# Antibody Fv design against a Natronomonas DUF7124 protein

The target was a DUF7124 domain-containing protein from Natronomonas.

Target sequence: MTDDAERITLAFELAALERLADPAGVIRDTMGWTSHLGIISDEPTHLVRKRARDYGFNPDFLPGPRSRHESLPKVKGQPEHDADRYILVAAHDDIEDAAERHGWEYRPVAEAAETAGWVLATETDDDEEHTGWP

Starting Fv, with heavy (HC) and light (LC) chains each numbered sequentially: VH: EVQLQQSGAELVKPGASVKLSCKASGYTFTLYGMHWVKQRPGRGLEWIGRINPNNGNTKYNEKFKSKATLTVDKPSSTAYMQLSSLTSEDSAVYYCARSKYALLPDFDYWGQGTTLTVSS VL: QAVVTQESALTTSPGETVTLTCRSSTGAVTKSHDVNWVQEKPDHLFTGLIGGTNRRTPGVPARFSGSLIGNKAALTITGAQTEDEAIYFCALLYSGVFVFGGGTKLTVL

Predicted complex (target, then binder):
């Protein structure tokens, strides 16, 4: 890490990680160049924490009791997540306007995958257990 | 200390194929994107495609989908571009270029270029 | 495919401020285009200067800055030096595909 390195806080929607074929590998890629890396979700915190463990990853932030929309300003407002840029990789487009309002650069996961060379998951018969719908 | 060392100039006949190489050093090869760019005089730069060295996933400019094939060899930290069915339109200087972040591609280091001449 | 347009040539003098622009045929240039500026010096010497619209690559002189101005991307050289005489390319990202502009030849007299 150089003195000129731009500090980046990256948030994944849980649903975006679930659309990747290798979420653990994607997390390892992003840990190499992000200052802070975490998850936002409308799912209960214990479920999000379990998924992070399944990916082999201890997030710098989790949603707590907050919705995805509430998490965006909260994470940005905390000094321990201070950064020059705030980037959201999302599965849902309903959060795009909120991301822009709170200074997060919105990246749909399919477009992020095209840019970064991440492989999207293929659906299977029983691969629907966490769809991201309340 | 980051270096991208490209293979030497190639003189080839139409209809042949060629495989150009780009050997990376001074950084962790799998954490950064590798891009290939074509330069012809008066035509500027054309982006050919990108490969994620960690998983081999590729993205191509549509113009080059049937022309170029990008691969990597992780143990040697080397990226390759094969160009097939060569014509005189493929005569150019070809560069490899590193993007600093996979998701946020910032070009930083470029190879010295490989001159390809396709001549009957 | 989108077309990215740059001035073909600009002339400046040492110590002057010069701004190069980069326009997208699809509309306003935004931060989501991840604008890159690349410098080509004689003998095919390419160096990345700016990524992400305004993020200076480590080692690039502070006189180089990137911004968005009036729906275009801009590269500003504040206090141009004779060694800044070069061709400057911008590149815009469209859904994982980069498109380069035609390049601006900057002459520093």
């Amino acid at each position: 890490m150089t003195d000129d390195a731009e500090r980046i806080t990256l948030a994944f929607e849980l649903a975006a990680l679930e659309r990747l074929a290798d979420p653990a590998g994607v997390i390892r890629d992003t840990m190499g160049w992000t200052s802070h890396l975490g998850i936002i979700s409308d799912e209960p915190t214990h479920l999000v924490r379990k998924r992070a463990r399944d990916y082999g990853f201890n997030p710098d932030f989790l949603p707590g009791p907050r919705s995805r929309h509430e998490s965006l300003p909260k994470v940005k407002g905390q000094p321990e997540h201070d950064a020059d840029r705030y980037i959201l990789v999302a599965a849902h487009d309903d959060i795009e306007d909120a991301a822009e309002r709170h200074g997060w650069e919105y990246r749909p996961v399919a477009e992020a995958a095209e840019t970064a060379g991440w492989v999207l998951a293929t659906e299977t018969d029983d691969d629907e257990e966490h769809t991201g719908w309340p | 200390e980051v270096q991208l060392q490209q293979s030497g100039a190639e003189l080839v006949k139409p209809g042949a194929s060629v495989k150009l190489s780009c050997k990376a050093s001074g950084y962790t090869f799998t954490l950064y994107g590798m891009h290939w760019v074509k330069q012809r005089p008066g035509r500027g730069l054309e982006w050919i495609g990108r490969i994620n060295p960690n998983n081999g996933n590729t993205k191509y400019n549509e113009k080059f989908k049937s022309k170029a094939t990008l691969t990597v060899d992780k143990p040697s930290s080397t990226a390759y571009m094969q160009l097939s069915s060569l014509t005189s339109e493929d005569s150019a200087v070809y560069y490899c270029a590193r993007s600093k972040y996979a998701l946020l591609p910032d070009f930083d280091y470029w190879g010295q270029g490989t001159t390809l001449t396709v001549s009957s | 495919q989108a077309v990215v347009t740059q001035e073909s040539a600009l002339t400046t003098s040492p110590g002057e401020t010069v701004t190069l622009t980069c326009r997208s045929s699809t509309g306003a240039v935004t931060k989501s285009h991840d604008v890159n500026w690349v410098q080509e010096k004689p003998d095919h010497l390419f160096t990345g200067l700016i990524g992400g619209t305004n993020r200076r690559t480590p080692g690039v002189p502070a006189r180089f800055s990137g911004s968005l101005i009036g729906n275009k991307a801009a590269l500003t050289i504040t206090g141009a030096q004779t060694e800044d005489e070069a061709i400057y390319f911008c590149a815009l990202l469209y859904s994982g595909v980069f498109v380069f502009g035609g390049g601006t030849k900057l002459t520093v007299l």

All structures and effects on binding were computational predictions, not measurements.

## 1. HC K59D

HC K59D was predicted to destabilize the complex severely. In CDR-H2, K59 had formed a salt bridge with the target's helical E114. The aspartate variant could not be placed reliably on the target, possibly because it set one negative charge against another.

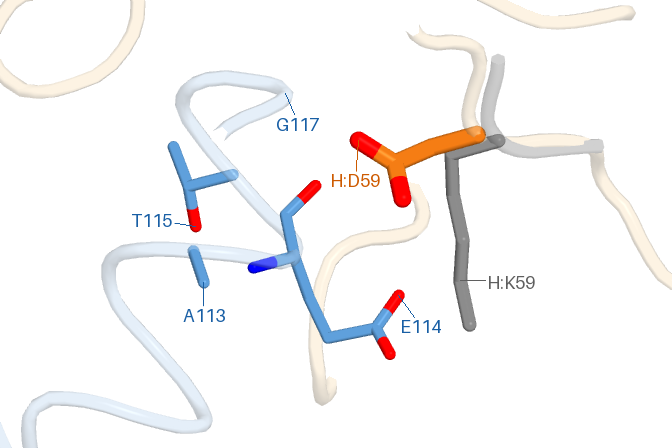
HC K59D overlaid on the earlier pose near target E114 and T115, with the old side chain gray, the new one orange and the target blue. The close-ups each come from a single predicted structure, whose polar contacts are dashed; the text follows the consensus of the predictions, so the two can differ.

## 2. HC N55R + LC D34T

Together, HC N55R + LC D34T were predicted to destabilize the complex greatly. N55 in CDR-H2 had hydrogen-bonded to the backbone of target G117, and D34 in CDR-L1 had paired with target R107. No dependable pose emerged. Arginine may have been too long for the backbone contact, and threonine lacked the charge for a salt bridge, but their effects could not be separated.

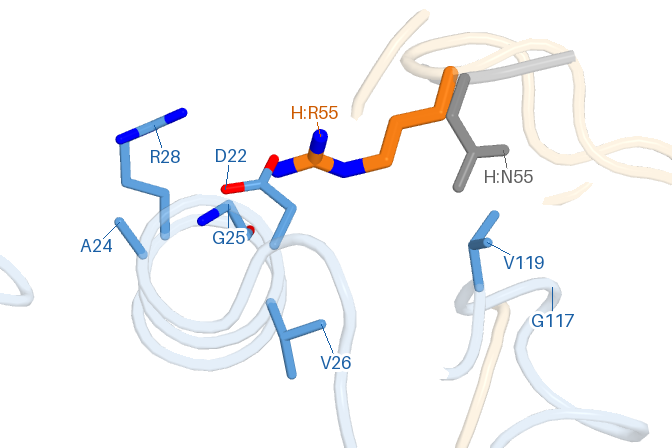
HC N55R overlaid on the earlier pose near target R28, G117 and V119.

## 3. HC Y101H

HC Y101H left predicted stability essentially unchanged. Histidine in this CDR-H3 position lay against target W33 as tyrosine had, suggesting that a smaller aromatic ring could serve. HC N57 traded its contact with target V119 for a hydrogen bond to the G117 backbone. The starting design remained the running best.

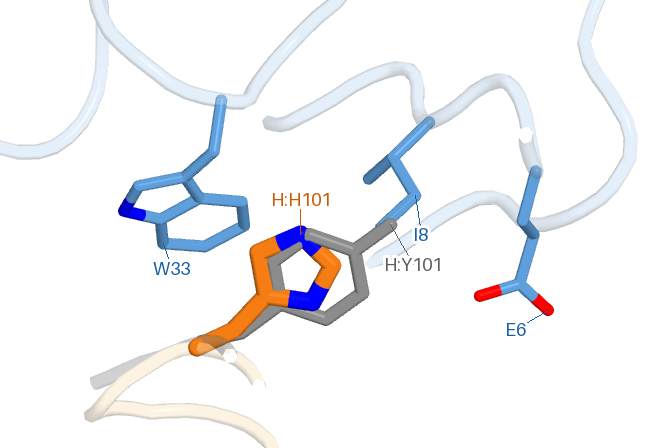
HC Y101H with target E6, I8 and W33.

## 4. HC R50Q + LC P58G

A large predicted destabilization followed HC R50Q + LC P58G. R50 in CDR-H2 had hydrogen-bonded to the backbone of target E114; the shorter, neutral glutamine touched target W133 instead. In CDR-L2, glycine gave up proline's faint contact with target T2 and D4, while HC N57 lost its packing on target G117 and V119. Weaker anchoring of CDR-H2 was a plausible cause, though neither substitution was tested alone.

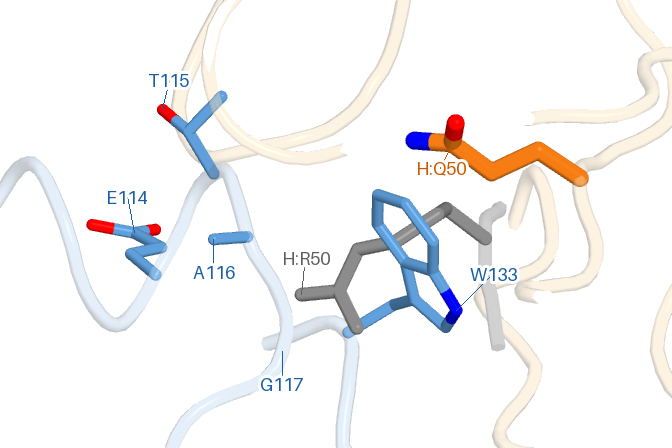
HC R50Q with target E114, T115 and W133.

## 5. HC Y101W

HC Y101W was predicted to destabilize the complex. Tryptophan kept the contact with target W33 and also reached I8, so more packing did not mean a better design. HC N57 rearranged just as it had with the tolerated histidine, which left the bulk of the indole as a possible explanation.

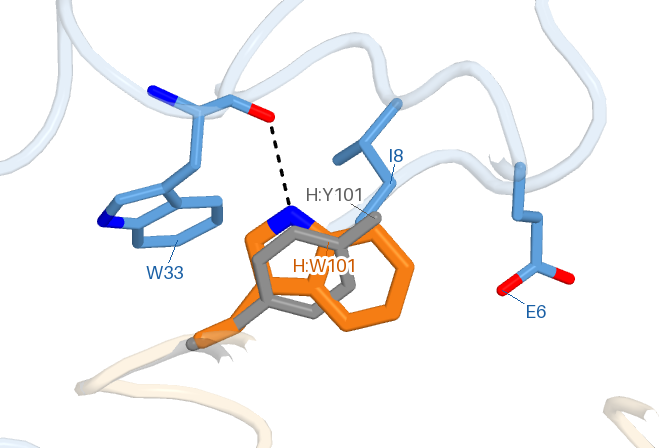
HC Y101W with target E6, I8 and W33.

## 6. HC A102K

HC A102K was predicted to stabilize the complex. Alanine in CDR-H3 had touched only target A116. Lysine preserved that contact and extended to a salt bridge with D29 on a target helix. The gain probably came from reaching an acidic partner without sacrificing existing packing. This candidate became the running best.

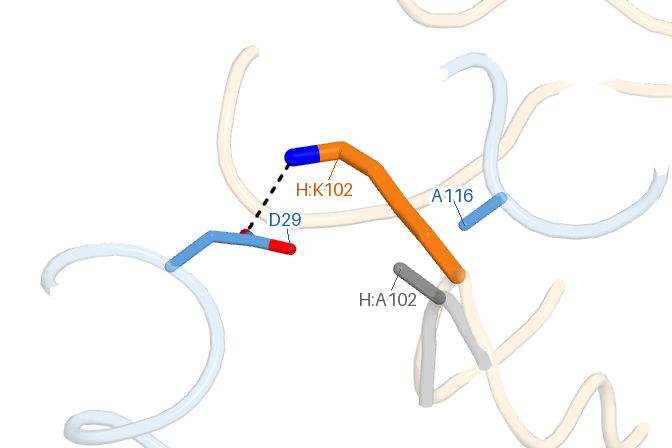
HC A102K with target D29 and A116.

## 7. HC K59G

With HC K59G, the predicted stability of the running best hardly moved. Glycine lost the salt bridge to target E114, but HC R50 formed one in its place. LC R55 also stopped packing against target E6. The lysine thus appeared dispensable, and the earlier result with aspartate more likely reflected repulsion. K59 was retained.

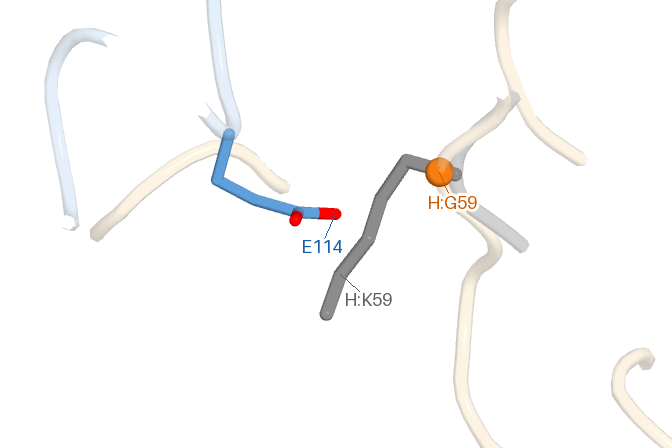
HC K59G with target E114.

## 8. HC R50D + HC N57T

The pair HC R50D + HC N57T was predicted to destabilize the complex markedly. R50 had hydrogen-bonded to the backbone of target E114 and T115, and N57 had rested on target G117 and V119. Neither replacement held a lasting contact, and the pose shifted.

HC N52 and N55 lost their hydrogen bonds to the target's A116–G117 backbone. New interactions, including HC N52 with target D29 and HC K100 with target E6, evidently did not compensate. An acid near target E114 may again have been unfavorable, although N57T could have contributed.

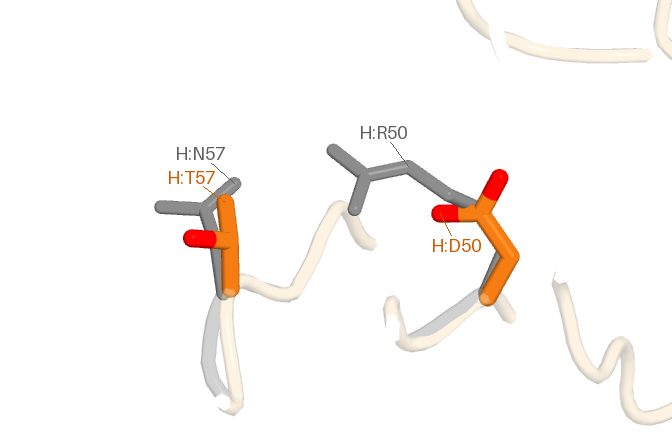
HC R50D + HC N57T, with the old binder overlaid on the new pose and no target residue close enough to draw.

## 9. HC Y32P

The prediction for HC Y32P was a more stable complex. Neither residue at this CDR-H1 position touched the target consistently, so contacts did not explain the result. Proline restricts the backbone and might have favored a useful loop shape. The substitution joined HC A102K in the running best.

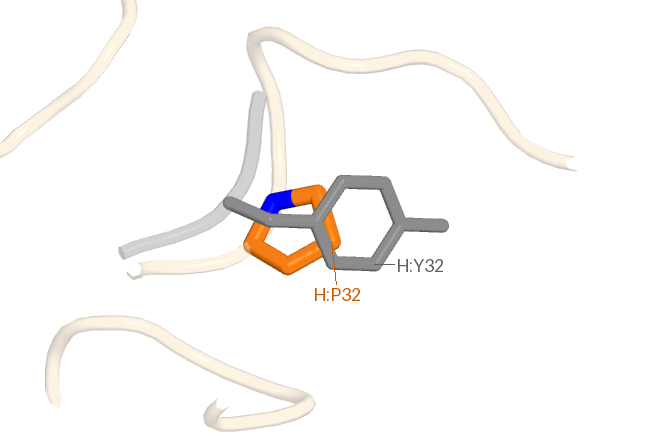
HC Y32P, with no target residue close enough to draw.

## 10. HC D106H + LC S95Y

HC D106H + LC S95Y were jointly predicted to stabilize the complex. In CDR-L3, serine had only grazed target E111 and E114, whereas tyrosine packed against both. LC R55 gained a hydrogen bond to the backbone of target D84.

HC position 106 in CDR-H3 had no persistent target contact before or after, though removing a negative charge might have suited this acidic target. Neither substitution could be credited alone, and both were carried forward.

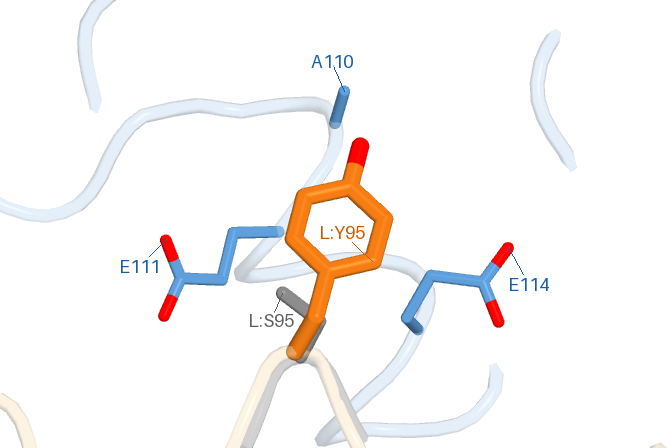
LC S95Y with target A110, E111 and E114.

## 11. LC G96F

LC G96F was predicted to destabilize the complex relative to the new running best. Glycine in CDR-L3 had lightly touched target E114 and T115. Phenylalanine packed against E114, and the LC Y95 backbone gained a hydrogen bond to T115, but LC L93 lost its packing on that threonine. The ring may have crowded a closely fitting loop.

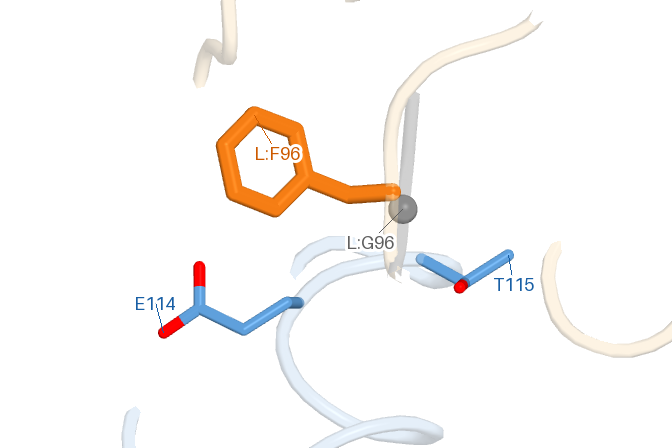
LC G96F with target E114 and T115.

## 12. HC N57L + LC Y95Q

Predicted stability stayed about level with HC N57L + LC Y95Q. Leucine kept asparagine's contact with target G117 and added W118, while glutamine largely gave up tyrosine's packing on target E111 and E114. The changes may have offset each other, or both may have mattered little. Neither was kept.

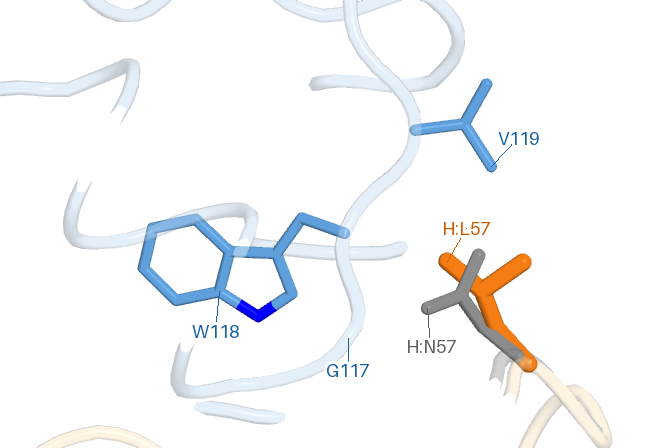
HC N57L with target G117, W118 and V119.

## 13. LC G96I

For LC G96I, the prediction was a less stable complex. Like phenylalanine, isoleucine pressed against target E114 while LC L93 lost contact with target T115. The same pattern from two differently shaped side chains suggested that CDR-L3 needed glycine's small size or backbone freedom.

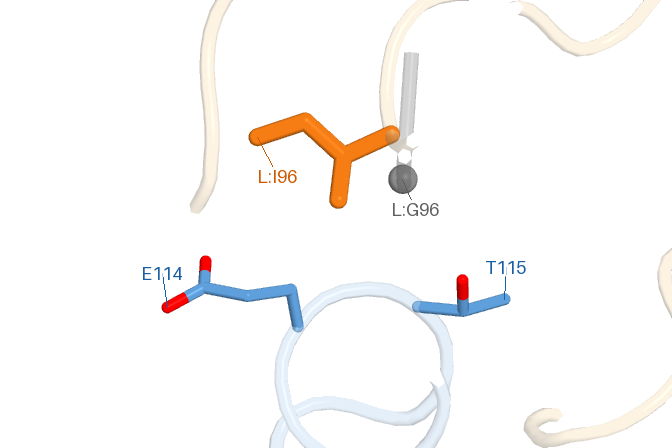
LC G96I with target E114 and T115.

## 14. LC Y95R

LC Y95R was predicted neither to stabilize nor to destabilize the complex appreciably. Despite its complementary charge, arginine formed no salt bridge with target E111 or E114 and only brushed the latter. Tyrosine stayed in the running best, but its packing appeared nonessential, leaving the source of candidate 10's gain uncertain.

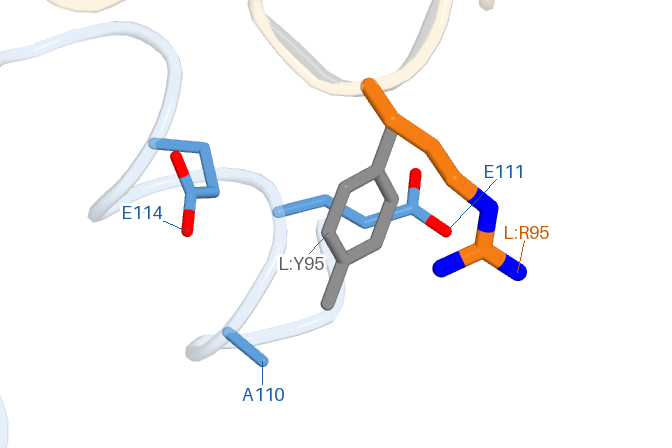
LC Y95R with target A110, E111 and E114.

## 15. HC N54Y

HC N54Y made no real difference to predicted stability. Asparagine in CDR-H2 had scarcely reached target D29, and tyrosine packed against it. An aromatic ring probably had little to offer a carboxylate already paired with HC K102. N54 was retained.

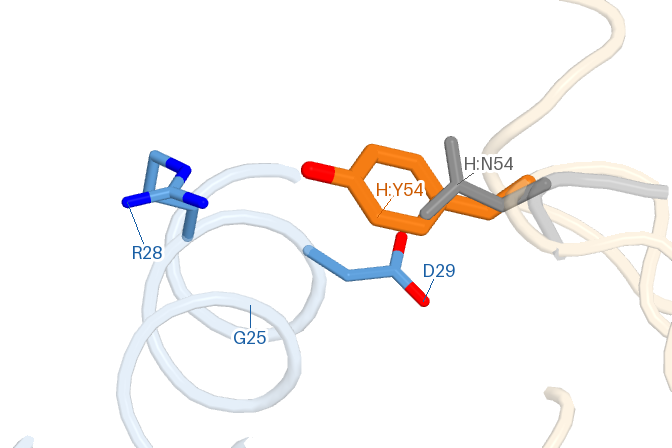
HC N54Y with target G25, R28 and D29.

## 16. HC Y101G + HC K102Q

Combining HC Y101G + HC K102Q was predicted to destabilize the complex sharply. In the running best, Y101 had hydrogen-bonded to target E6 and packed against I8 and W33; glycine retained only a slight touch on W33. Glutamine still met target A116 but lost the salt bridge to D29.

HC N52 also lost its hydrogen bond to the target G117 backbone. New contacts from HC N57 to that backbone and HC L104 to target I8 did not make up the difference. Losing both ring and charge probably weakened the grip of CDR-H3, in unknown shares.

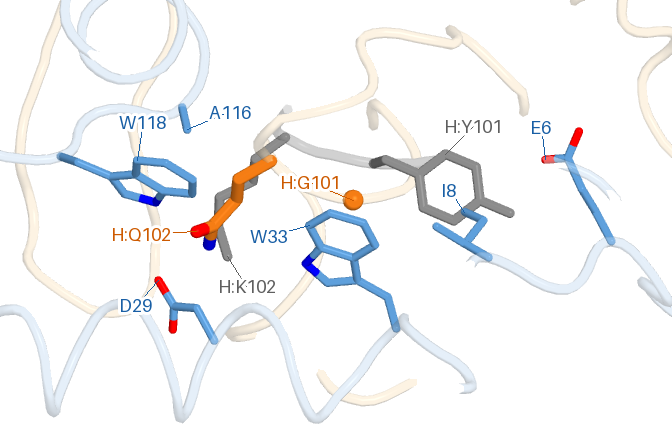
HC Y101G + HC K102Q with target E6, I8, D29, W33 and A116.

## Final design and target preferences

The overall best was candidate 10, carrying HC Y32P + HC A102K + HC D106H + LC S95Y. Its interface was modelled with confidence, and the complex was predicted to be far more stable than the starting one.

Final sequence: VH: EVQLQQSGAELVKPGASVKLSCKASGYTFTLPGMHWVKQRPGRGLEWIGRINPNNGNTKYNEKFKSKATLTVDKPSSTAYMQLSSLTSEDSAVYYCARSKYKLLPHFDYWGQGTTLTVSS VL: QAVVTQESALTTSPGETVTLTCRSSTGAVTKSHDVNWVQEKPDHLFTGLIGGTNRRTPGVPARFSGSLIGNKAALTITGAQTEDEAIYFCALLYYGVFVFGGGTKLTVL

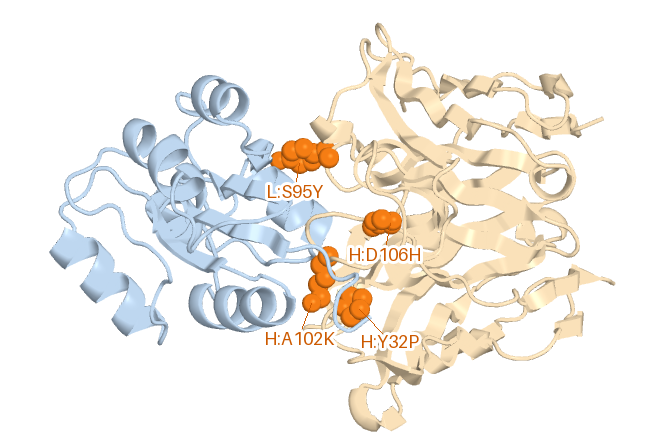
The final complex, with the target pale blue, the binder pale orange and side chains that differ from the start as orange spheres.

The predictions favored a CDR-H3 with a moderately sized aromatic at HC 101 against target W33 and lysine at HC 102 reaching target D29. Beside them, the untested HC L103, L104 and P105 supplied nonpolar packing on target W33, W118, I87 and T115. In CDR-H2, the favored designs kept HC R50, N52 and N55 as hydrogen-bonding partners for the target's E114–G117 backbone.

On the light chain, they retained LC D34 opposite target R107, LC R55 opposite target E6 and E105, and LC G96, which seemed to let LC L93 reach target T115. HC P32 was favored for reasons the contacts left open, and HC H106 with LC Y95 as a pair.

The predictions argued against acidic residues near target E114, tryptophan at HC 101, bulk at LC 96, and removing the ring and charge at HC 101 and 102 together. Extra contact alone, as at HC 54, brought no predicted benefit.